The binder covers two helices and their adjoining loops on a peroxiredoxin, a surface that mixes nonpolar side chains, polar groups and exposed backbone.

Target: MPNKLSMVVFSGTVDKLYPAAIMASGAVAMGMDVEIFLTFYGLDSFRQGQPQTNQKMDVNYAELAPMLAQLMKEKNVPSWYDMLLQAKSMGNVKVHACAMTLDLMGMKKEHLDPIVDDVVGVGEFVSNAKEGEITLFL

Starting antibody Fv: VH: QVQLVQSGAEVKKPGASVKVSCKAFGYSFNIGFMHWVRQAPGQGLEWVGWINLGNGKTNYAQKFQGRVTMTRDTSISTAYMELSRLRSDDTAVYYCARTGEEVYIFFAMVYWGQGTMVTVSS VL: DIQMTQSPSSVSASVGDRVTIACRASQSIHSLLNWYQQRPGKAPQLLIYAASYLLSGVPSRFSGSGSGTDFTLTINSLQPEDFATYYCQQNYNKTFTFGGGTKLEIK

Structure prediction before any mutation:
């Protein structure tokens, strides 16, 4: 059985993108492979320019956002995108765009940030994920 | 409290091999990467390779491919670098360097050993 | 292999000066660049990771910037302890390549 973390990233807010990047980083540090499936708002958050500028926060946490931002600055915490880049550079991390979501939104792979490796269908993702050890939906 | 302690200085003849050890303290040994970096006298830093401490996979700089072997023994929290077919230009201080224990420094060389001088002379 | 070119190879400066050290990558490495300080006879020490993030405990007079291929380390108001050799290092694509180093000397 492959030592693998598989994640579906549905949410496009930074309060969800940070945990995704953290889990990818931890998996790589433990010597695991990582596969990420971007769908719906998660995929939208990877359009060119969005990873660098996205500050969307879940409405339930909006009042805490300034305090969290200040704490992250004080502790020199990198952006979720920088964390994911580091994980991908040091490990086997594959970022897949959902084919159905691209079609629904009228988009092509070239409209996405270069961190996205390819376009796959959900069947291929689930087939690969069922062989791994950990699967998360965010 | 995180510390890396390396084995002592070595003097070798050309053609021999050397094995340098690096014992880690302070956090779980099965997380992150151990790097090896060397520095010839009066020269800059040169990356030799890394080993993933979790799974034992290695990646070596092209210059050392075929001459270097990196291993680890998780039971004693120790990493090793063995360099074979030594030449006089392998004379250098060899450092082990470990990645950090927090997510944002998992991939940077945060903790360094004291260095091991390896002298290769005929 | 990704080649890292540092400039200048050495610089002379006085206490209180502002110094900028450049590092150029042979291809885009995004923000995947670290900076190290090495004092004579000592192991290197990490200063900055991911181009611009200061390691805890490093004085705020140090700053890093850049992305893609061009990066800088800036030291504002040099202190006597800052006279050392500085190295950039990339960690893109599973490899680690150091720049040639910049020796910062007292004028």
């Amino acid at each position: 059985m492959p030592n693998k973390l598989s994640m579906v990233v549905f949410s496009g807010t930074v309060d969800k993108l940070y945990p995704a990047a953290i889990m990818a980083s931890g998996a790589v540090a433990m010597g695991m492979d990582v596969e990420i499936f971007l769908t719906f708002y998660g995929l939208d958050s990877f359009r060119q320019g969005q990873p660098q500028t996205n500050q969307k926060m879940d409405v339930n946490y909006a009042e805490l956002a300034p305090m969290l931002a200040q704490l992250m600055k004080e502790k020199n915490v990198p952006s979720w995108y920088d964390m994911l880049l580091q994980a991908k550079s040091m490990g086997n991390v594959k970022v897949h765009a959902c084919a159905m979501t691209l079609d629904l939104m009228g988009m092509k792979k070239e409209h996405l940030d270069p961190i996205v490796d390819d376009v796959v269908g959900v069947g291929e993702f689930v087939s690969n994920a069922k062989e791994g050890e950990i699967t998360l939906f965010l | 409290q995180v510390q890396l302690v390396q084995s002592g200085a070595e003097v070798k003849k050309p053609g021999a091999s050397v094995k340098v050890s690096c014992k880690a303290f302070g956090y779980s040994f099965n997380i992150g990467f151990m790097h090896w970096v060397r520095q010839a006298p009066g020269q800059g830093l040169e990356w030799v390779g890394w080993i993933n401490l979790g799974n034992g996979k290695t990646n070596y700089a092209q210059k050392f491919q075929g001459r270097v072997t990196m291993t680890r023994d998780t039971s004693i929290s120790t990493a090793y670098m063995e360099l074979s077919r030594l030449r006089s230009d392998d004379t250098a201080v060899y450092y082990c360097a470990r990645t950090g224990e927090e997510v944002y420094i998992f991939f940077a060389m945060v903790y360094w050993g004291q260095g091991t001088m390896v002298t290769v002379s005929s | 292999d990704i080649q890292m070119t540092q400039s200048p190879s050495s610089v002379s400066a006085s206490v209180g000066d502002r110094v900028t050290i450049a590092c150029r990558a042979s291809q885009s490495i995004h923000s995947l660049l670290n900076w190290y300080q090495q004092r004579p006879g000592k192991a290197p020490q990490l200063l900055i990771y991911a181009a611009s993030y200061l390691l805890s405990g490093v004085p705020s007079r140090f700053s890093g910037s850049g992305s893609g291929t061009d990066f800088t380390l800036t030291i504002n108001s040099l202190q006597p302890e800052d006279f050392a050799t500085y190295y950039c290092q990339q960690n893109y694509n599973k490899t680690f390549t150091f720049g040639g180093g910049t020796k910062l000397e007292i004028k």

All structures and outcomes here are computed, and none has been measured. H: and L: mark the antibody's heavy and light chains, each numbered sequentially; unprefixed residues are the target's. Each trial edits the baseline, the best design so far, and its edits carry forward only if it scores higher.

Q: What comes of H:glycine 32 to serine, H:phenylalanine 107 to tyrosine and L:leucine 54 to isoleucine? The backbones of H:Gly32 and L:Leu54 hydrogen-bond to Ala29 and Asn76 respectively, while H:Phe107 nestles among Ser25, Val28, Gln86, Ala87 and Met90.

A: Predicted binding is essentially unchanged. The backbone bonds persist, and tyrosine keeps the ring's contacts while adding a hydrogen bond to the Ser25 backbone, without evident net benefit.

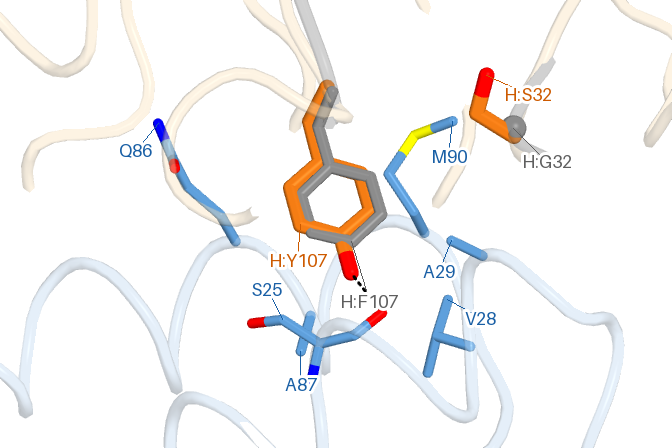
H:phenylalanine 107 to tyrosine and H:glycine 32 to serine near Ser25 and Ala29, with old side chains gray, new ones orange and target residues blue. Only one of the repeated predictions is pictured each time, with dashes for its possible hydrogen bonds; the discussion ignores those that don't recur across predictions.

Q: H:Val103 touches Ile22, and L:Ser31 hydrogen-bonds to Asp82. What about H:valine 103 to leucine with L:serine 31 to arginine?

A: The design scores about level with the baseline, although leucine also reaches Met83 and arginine forms a salt bridge with Asp82. Stripping water from the charges may offset their attraction.

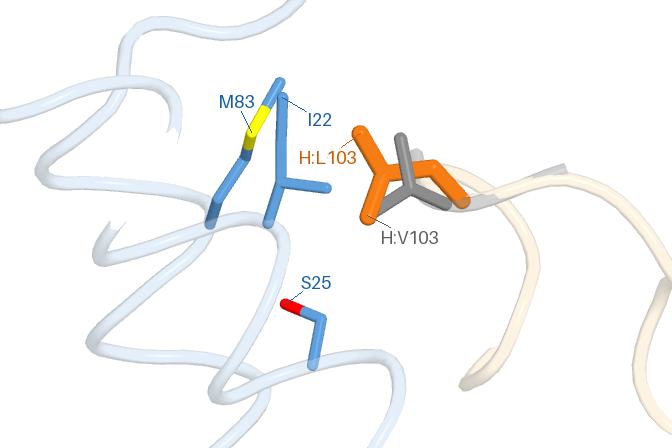
H:valine 103 to leucine beside Ile22 and Met83.

Q: How do H:phenylalanine 106 to isoleucine, L:histidine 30 to phenylalanine and L:tyrosine 53 to phenylalanine fare? H:Phe106 covers Ser25, Gly26 and Ala29, and L:His30 meets Leu85. L:Tyr53 lies along Asn76, Val77 and Pro78, hydrogen-bonding to Asp82 and the Ser79 backbone.

A: The predicted effect is neutral. H:Ile106 retains only Ala29, L:Phe30 still meets Leu85, and L:Phe53 keeps its packing without the hydrogen bonds, suggesting that these are dispensable.

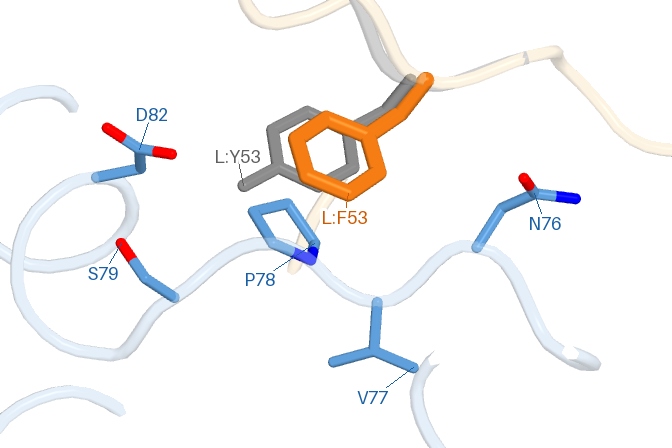
L:tyrosine 53 to phenylalanine near Pro78, Ser79 and Asp82.

Q: What follows L:serine 31 to lysine, L:asparagine 91 to histidine and L:lysine 94 to valine? The serine bonds to Asp82, the others bond through their backbones to Ser89, and L:Lys94 also touches Met90 and Gly91.

A: Predicted binding holds steady. Histidine gains Gln86, perhaps balancing losses: L:Lys31 only grazes Asp82, L:Val94 keeps just Met90, and L:Leu54 loses its Asn76 bond.

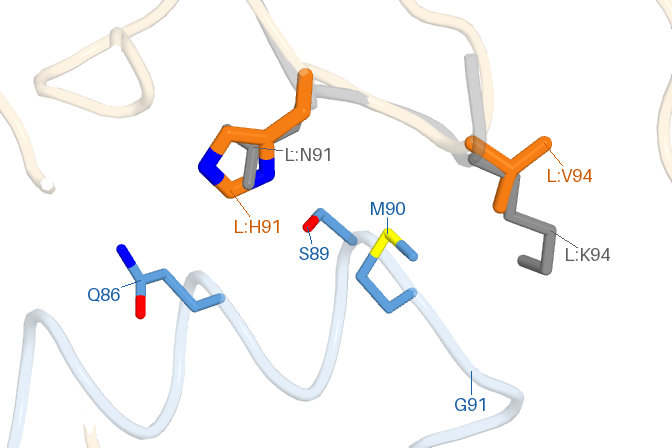
L:lysine 94 to valine and L:asparagine 91 to histidine around Gln86, Ser89 and Met90.

Q: H:Phe107 spans both helices, L:Ser31 bonds to Asp82, and L:Ala50 grazes Gln86. What happens with H:phenylalanine 107 to serine, L:serine 31 to threonine and L:alanine 50 to arginine?

A: This design scores below the baseline. H:Ser107 and L:Arg50 hydrogen-bond to Gln86, but the serine cannot reach Ser25, Val28 or Ala87, L:Thr31 lacks the Asp82 bond, and H:Trp50 leaves Met90. New polar contacts probably cannot replace the buried ring.

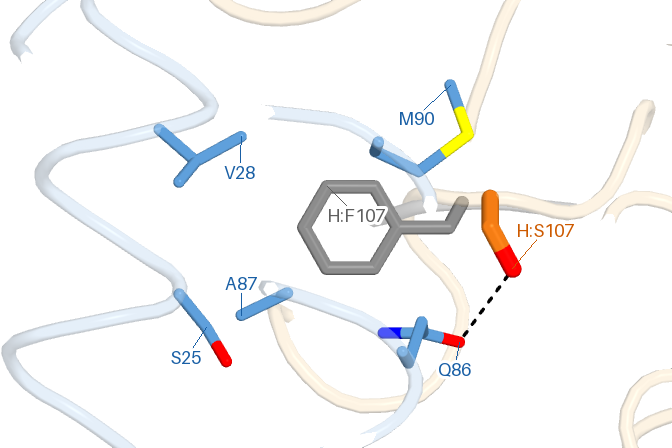
H:phenylalanine 107 to serine among Val28, Gln86 and Met90.

Q: What about H:glycine 32 to alanine, H:phenylalanine 106 to methionine and L:leucine 54 to threonine? The originals respectively bond to Ala29, cover the helix around Gly26 and bond to Asn76.

A: The prediction hardly moves. Methionine covers the same patch, while the Ala29 and Asn76 bonds disappear, as does the L:Ser31 bond to Asp82. The contacts do not explain this tolerance.

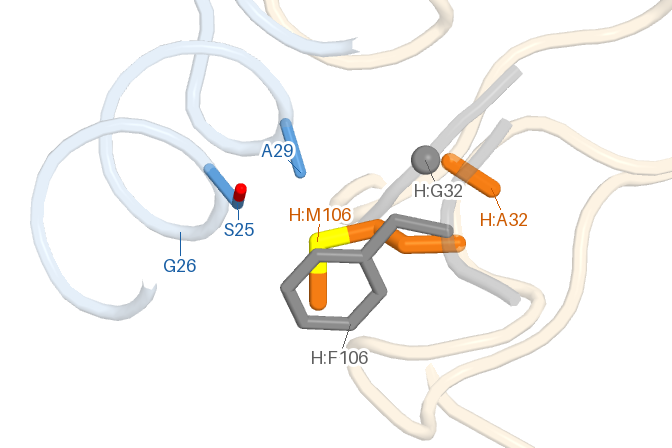
H:phenylalanine 106 to methionine and H:glycine 32 to alanine by Gly26 and Ala29.

Q: How do H:phenylalanine 33 to isoleucine, H:asparagine 52 to aspartate and H:asparagine 55 to glutamine fare? The ring rests against Val28 and Met90, and the asparagines bond to the Val28 and Gly31 backbones respectively.

A: Predicted binding is reduced. Both bonds vanish, and isoleucine merely brushes Met90. Aspartate cannot donate a hydrogen bond to a backbone carbonyl and glutamine may be too long, though no edit can be singled out.

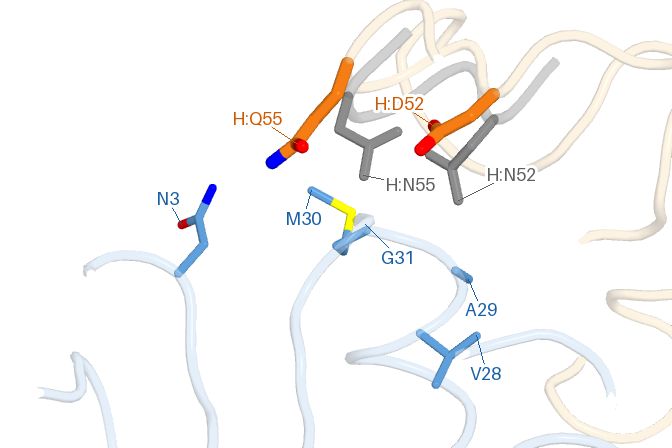
H:asparagine 55 to glutamine and H:asparagine 52 to aspartate near Val28 and Gly31.

Q: H:Phe106 covers Ser25, Gly26 and Ala29, while L:Lys94 bonds to Ser89 and touches Met90 and Gly91. What follows H:phenylalanine 106 to tyrosine with L:lysine 94 to glycine?

A: The design scores above the baseline and replaces it. Tyrosine covers the same residues, and glycine keeps the backbone bond while giving up the packing. The lysine side chain seems unnecessary, but no new contact explains the gain.

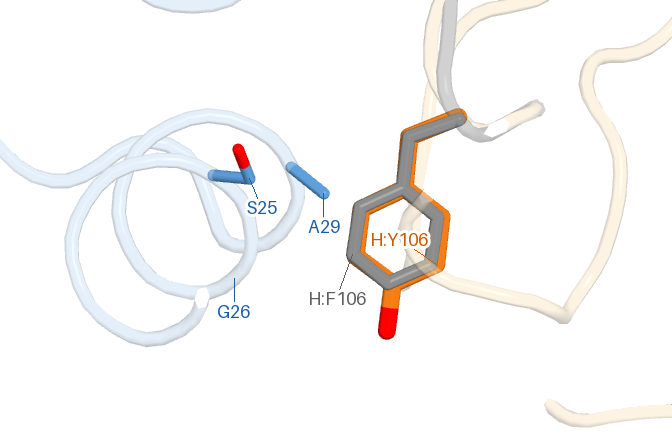
H:phenylalanine 106 to tyrosine over Ser25, Gly26 and Ala29.

Q: What comes of H:asparagine 52 to tyrosine, H:phenylalanine 107 to valine and L:tyrosine 53 to leucine? The originals respectively bond to Val28, bridge the helices and line the Asn76 loop.

A: The predicted effect is strongly negative. Valine keeps only Gln86 and Met90, leucine loses Val77, and H:Tyr52 bonds to Ala29 instead. H:Asn55 also leaves Gly31, and H:Val103 leaves Ile22. An underfilled hollow and a crowded heavy-chain loop may both contribute.

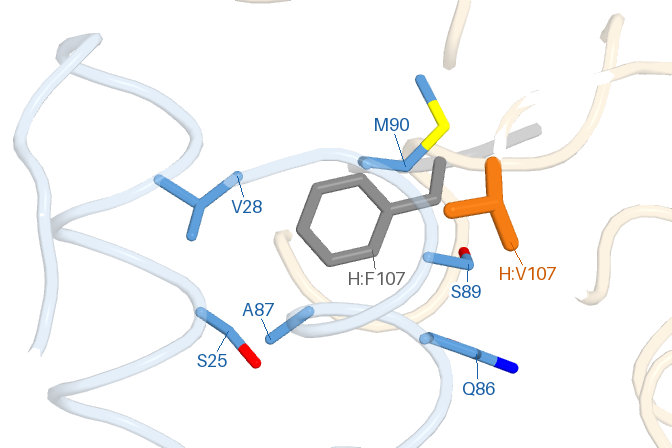
H:phenylalanine 107 to valine among Val28, Gln86 and Met90.

Q: H:Asn52 bonds to Val28, and H:Gly54 skims Met30. What about H:asparagine 52 to tyrosine with H:glycine 54 to valine?

A: This design is predicted to bind worse. Tyrosine keeps the bond and valine meets Met30, but H:Asn55 loses Gly31 and H:Phe33 loses Val28. Added bulk probably displaces these neighbours.

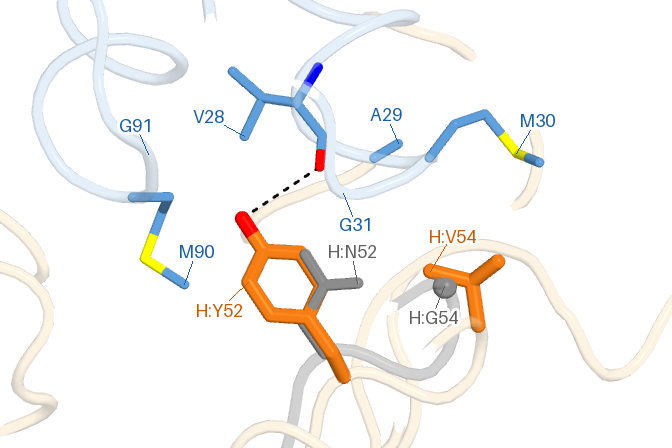
H:asparagine 52 to tyrosine and H:glycine 54 to valine near Val28, Met30 and Gly31.

Q: In the current baseline, H:Tyr104 rests on Pro78 and H:Ala108 has no lasting target contact. What follows H:tyrosine 104 to tryptophan with H:alanine 108 to threonine?

A: Predicted binding stays about the same. The larger ring adds Val77 and Met83, apparently to little effect, and threonine remains unengaged.

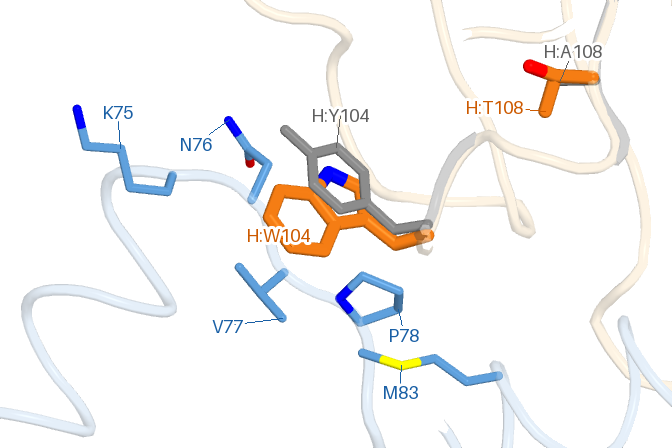
H:tyrosine 104 to tryptophan and H:alanine 108 to threonine, with Val77, Pro78 and Met83.

Q: What if H:tyrosine 104 to tryptophan, at Pro78, accompanies H:asparagine 30 to threonine, at the fringe of Ala29 and Met30?

A: The result roughly ties the baseline. Tryptophan adds Val77, while threonine stays peripheral, probably too distant to matter.

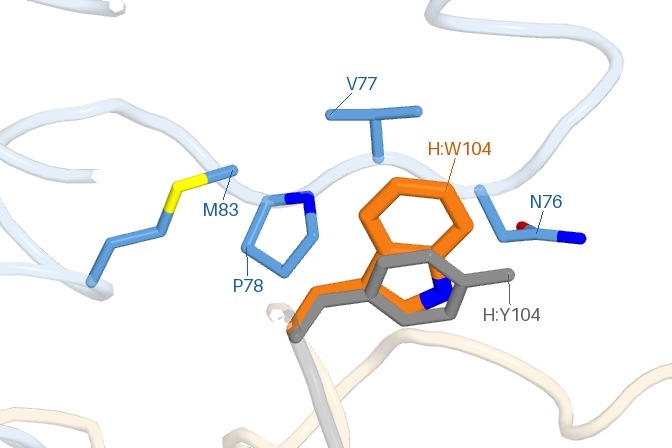
H:tyrosine 104 to tryptophan beside Val77 and Pro78.

Q: How do L:isoleucine 29 to valine, L:histidine 30 to glutamine and L:serine 31 to threonine fare? The isoleucine has no stable target contact, the histidine touches Leu85, and the serine bonds to Asp82.

A: Predicted binding is improved, and all three edits enter the baseline. The contacts are the same and offer no explanation, though the loop may settle more comfortably.

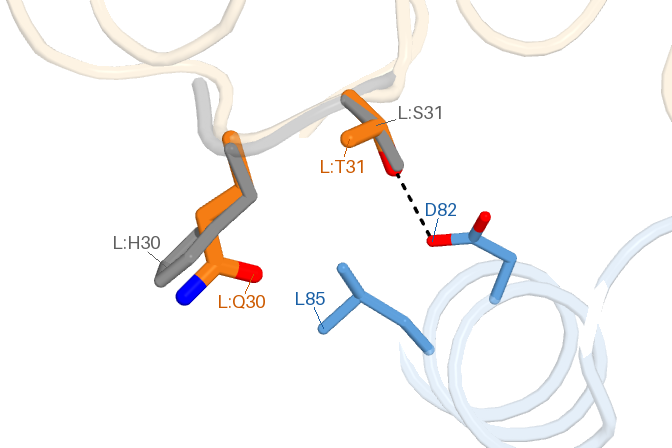
L:serine 31 to threonine and L:histidine 30 to glutamine facing Asp82 and Leu85.

Q: H:Tyr104 touches Pro78, the L:Asn91 backbone bonds to Ser89, and L:Tyr92 brushes Ser89. What happens with H:tyrosine 104 to tryptophan, L:asparagine 91 to histidine and L:tyrosine 92 to lysine?

A: The predicted effect is positive, making this the baseline. Tryptophan adds Val77, histidine meets Gln86 and bonds to Ser89, and L:Leu32 gains Ser89, while lysine stays peripheral. The tryptophan and histidine appeared earlier in neutral trials, so the lysine or the combination may matter.

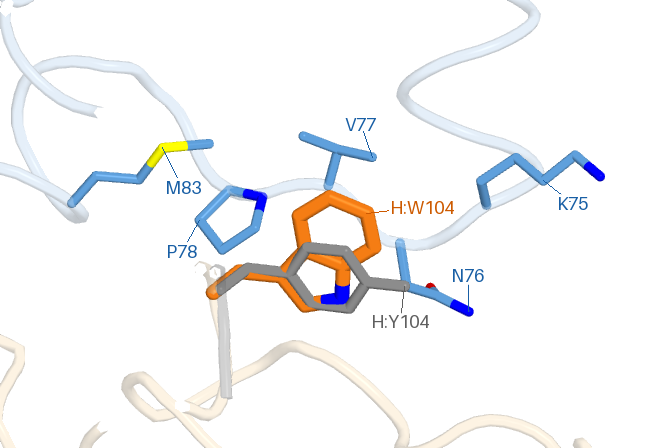
H:tyrosine 104 to tryptophan near Val77, Pro78 and Met83.

Q: What comes of H:valine 103 to histidine, H:phenylalanine 107 to tryptophan and L:glutamine 30 to isoleucine? The originals touch Ile22, both helices and Leu85 respectively.

A: The design scores far below the baseline. Tryptophan and isoleucine preserve their positions' contacts, but histidine loses Ile22 and H:Tyr106 slips off Gly26. A polar group facing Ile22, an oversized ring, or both may unsettle the loop.

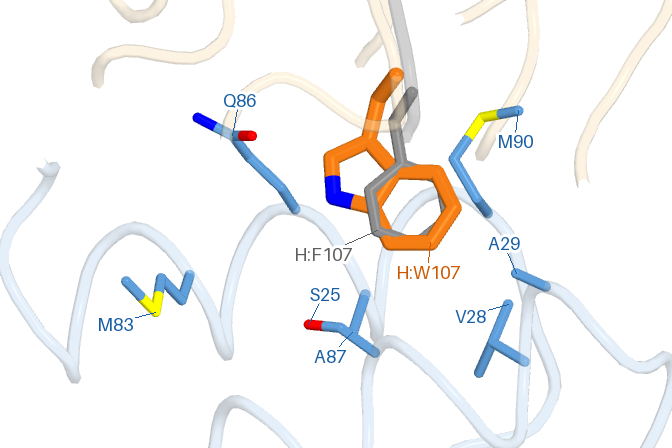
H:phenylalanine 107 to tryptophan among Ser25, Val28, Gln86 and Met90.

The best design overall carries H:Trp104, H:Tyr106, L:Val29, L:Gln30, L:Thr31, L:His91, L:Lys92 and L:Gly94. It is predicted to bind far better than the start, with a confidently modelled interface.

Final design: VH: QVQLVQSGAEVKKPGASVKVSCKAFGYSFNIGFMHWVRQAPGQGLEWVGWINLGNGKTNYAQKFQGRVTMTRDTSISTAYMELSRLRSDDTAVYYCARTGEEVWIYFAMVYWGQGTMVTVSS VL: DIQMTQSPSSVSASVGDRVTIACRASQSVQTLLNWYQQRPGKAPQLLIYAASYLLSGVPSRFSGSGSGTDFTLTINSLQPEDFATYYCQQHKNGTFTFGGGTKLEIK

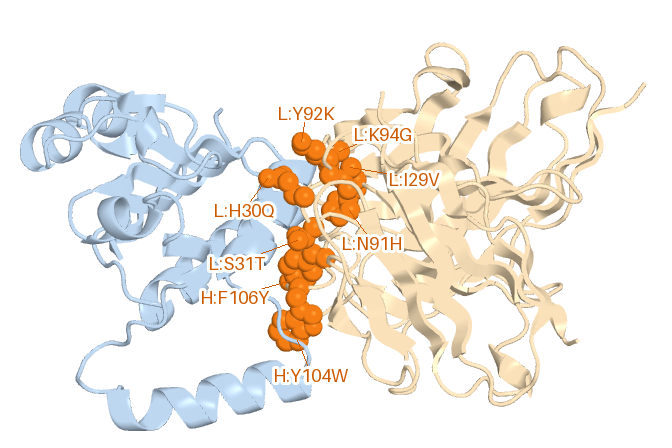
The final complex, with the target pale blue, the binder pale orange and changed side chains as orange spheres.

The predictions favor phenylalanine or tyrosine at H:107, bridging the helices, with aromatic H:Phe33, H:Trp50 and L:Phe96 around Met90. They also favor compact hydrogen-bond donors at H:52 and H:55 for the target's exposed backbone, and an aliphatic side chain at H:103 against Ile22. Rings at H:104 and L:53 suit the Pro78 loop, while H:106, L:30 and L:31 tolerate variety.

They argue against serine, valine or tryptophan at H:107, histidine at H:103, and bulk at H:52 or H:54, although each was tried only alongside other edits. Preserving the central fit appears to matter more than adding contacts.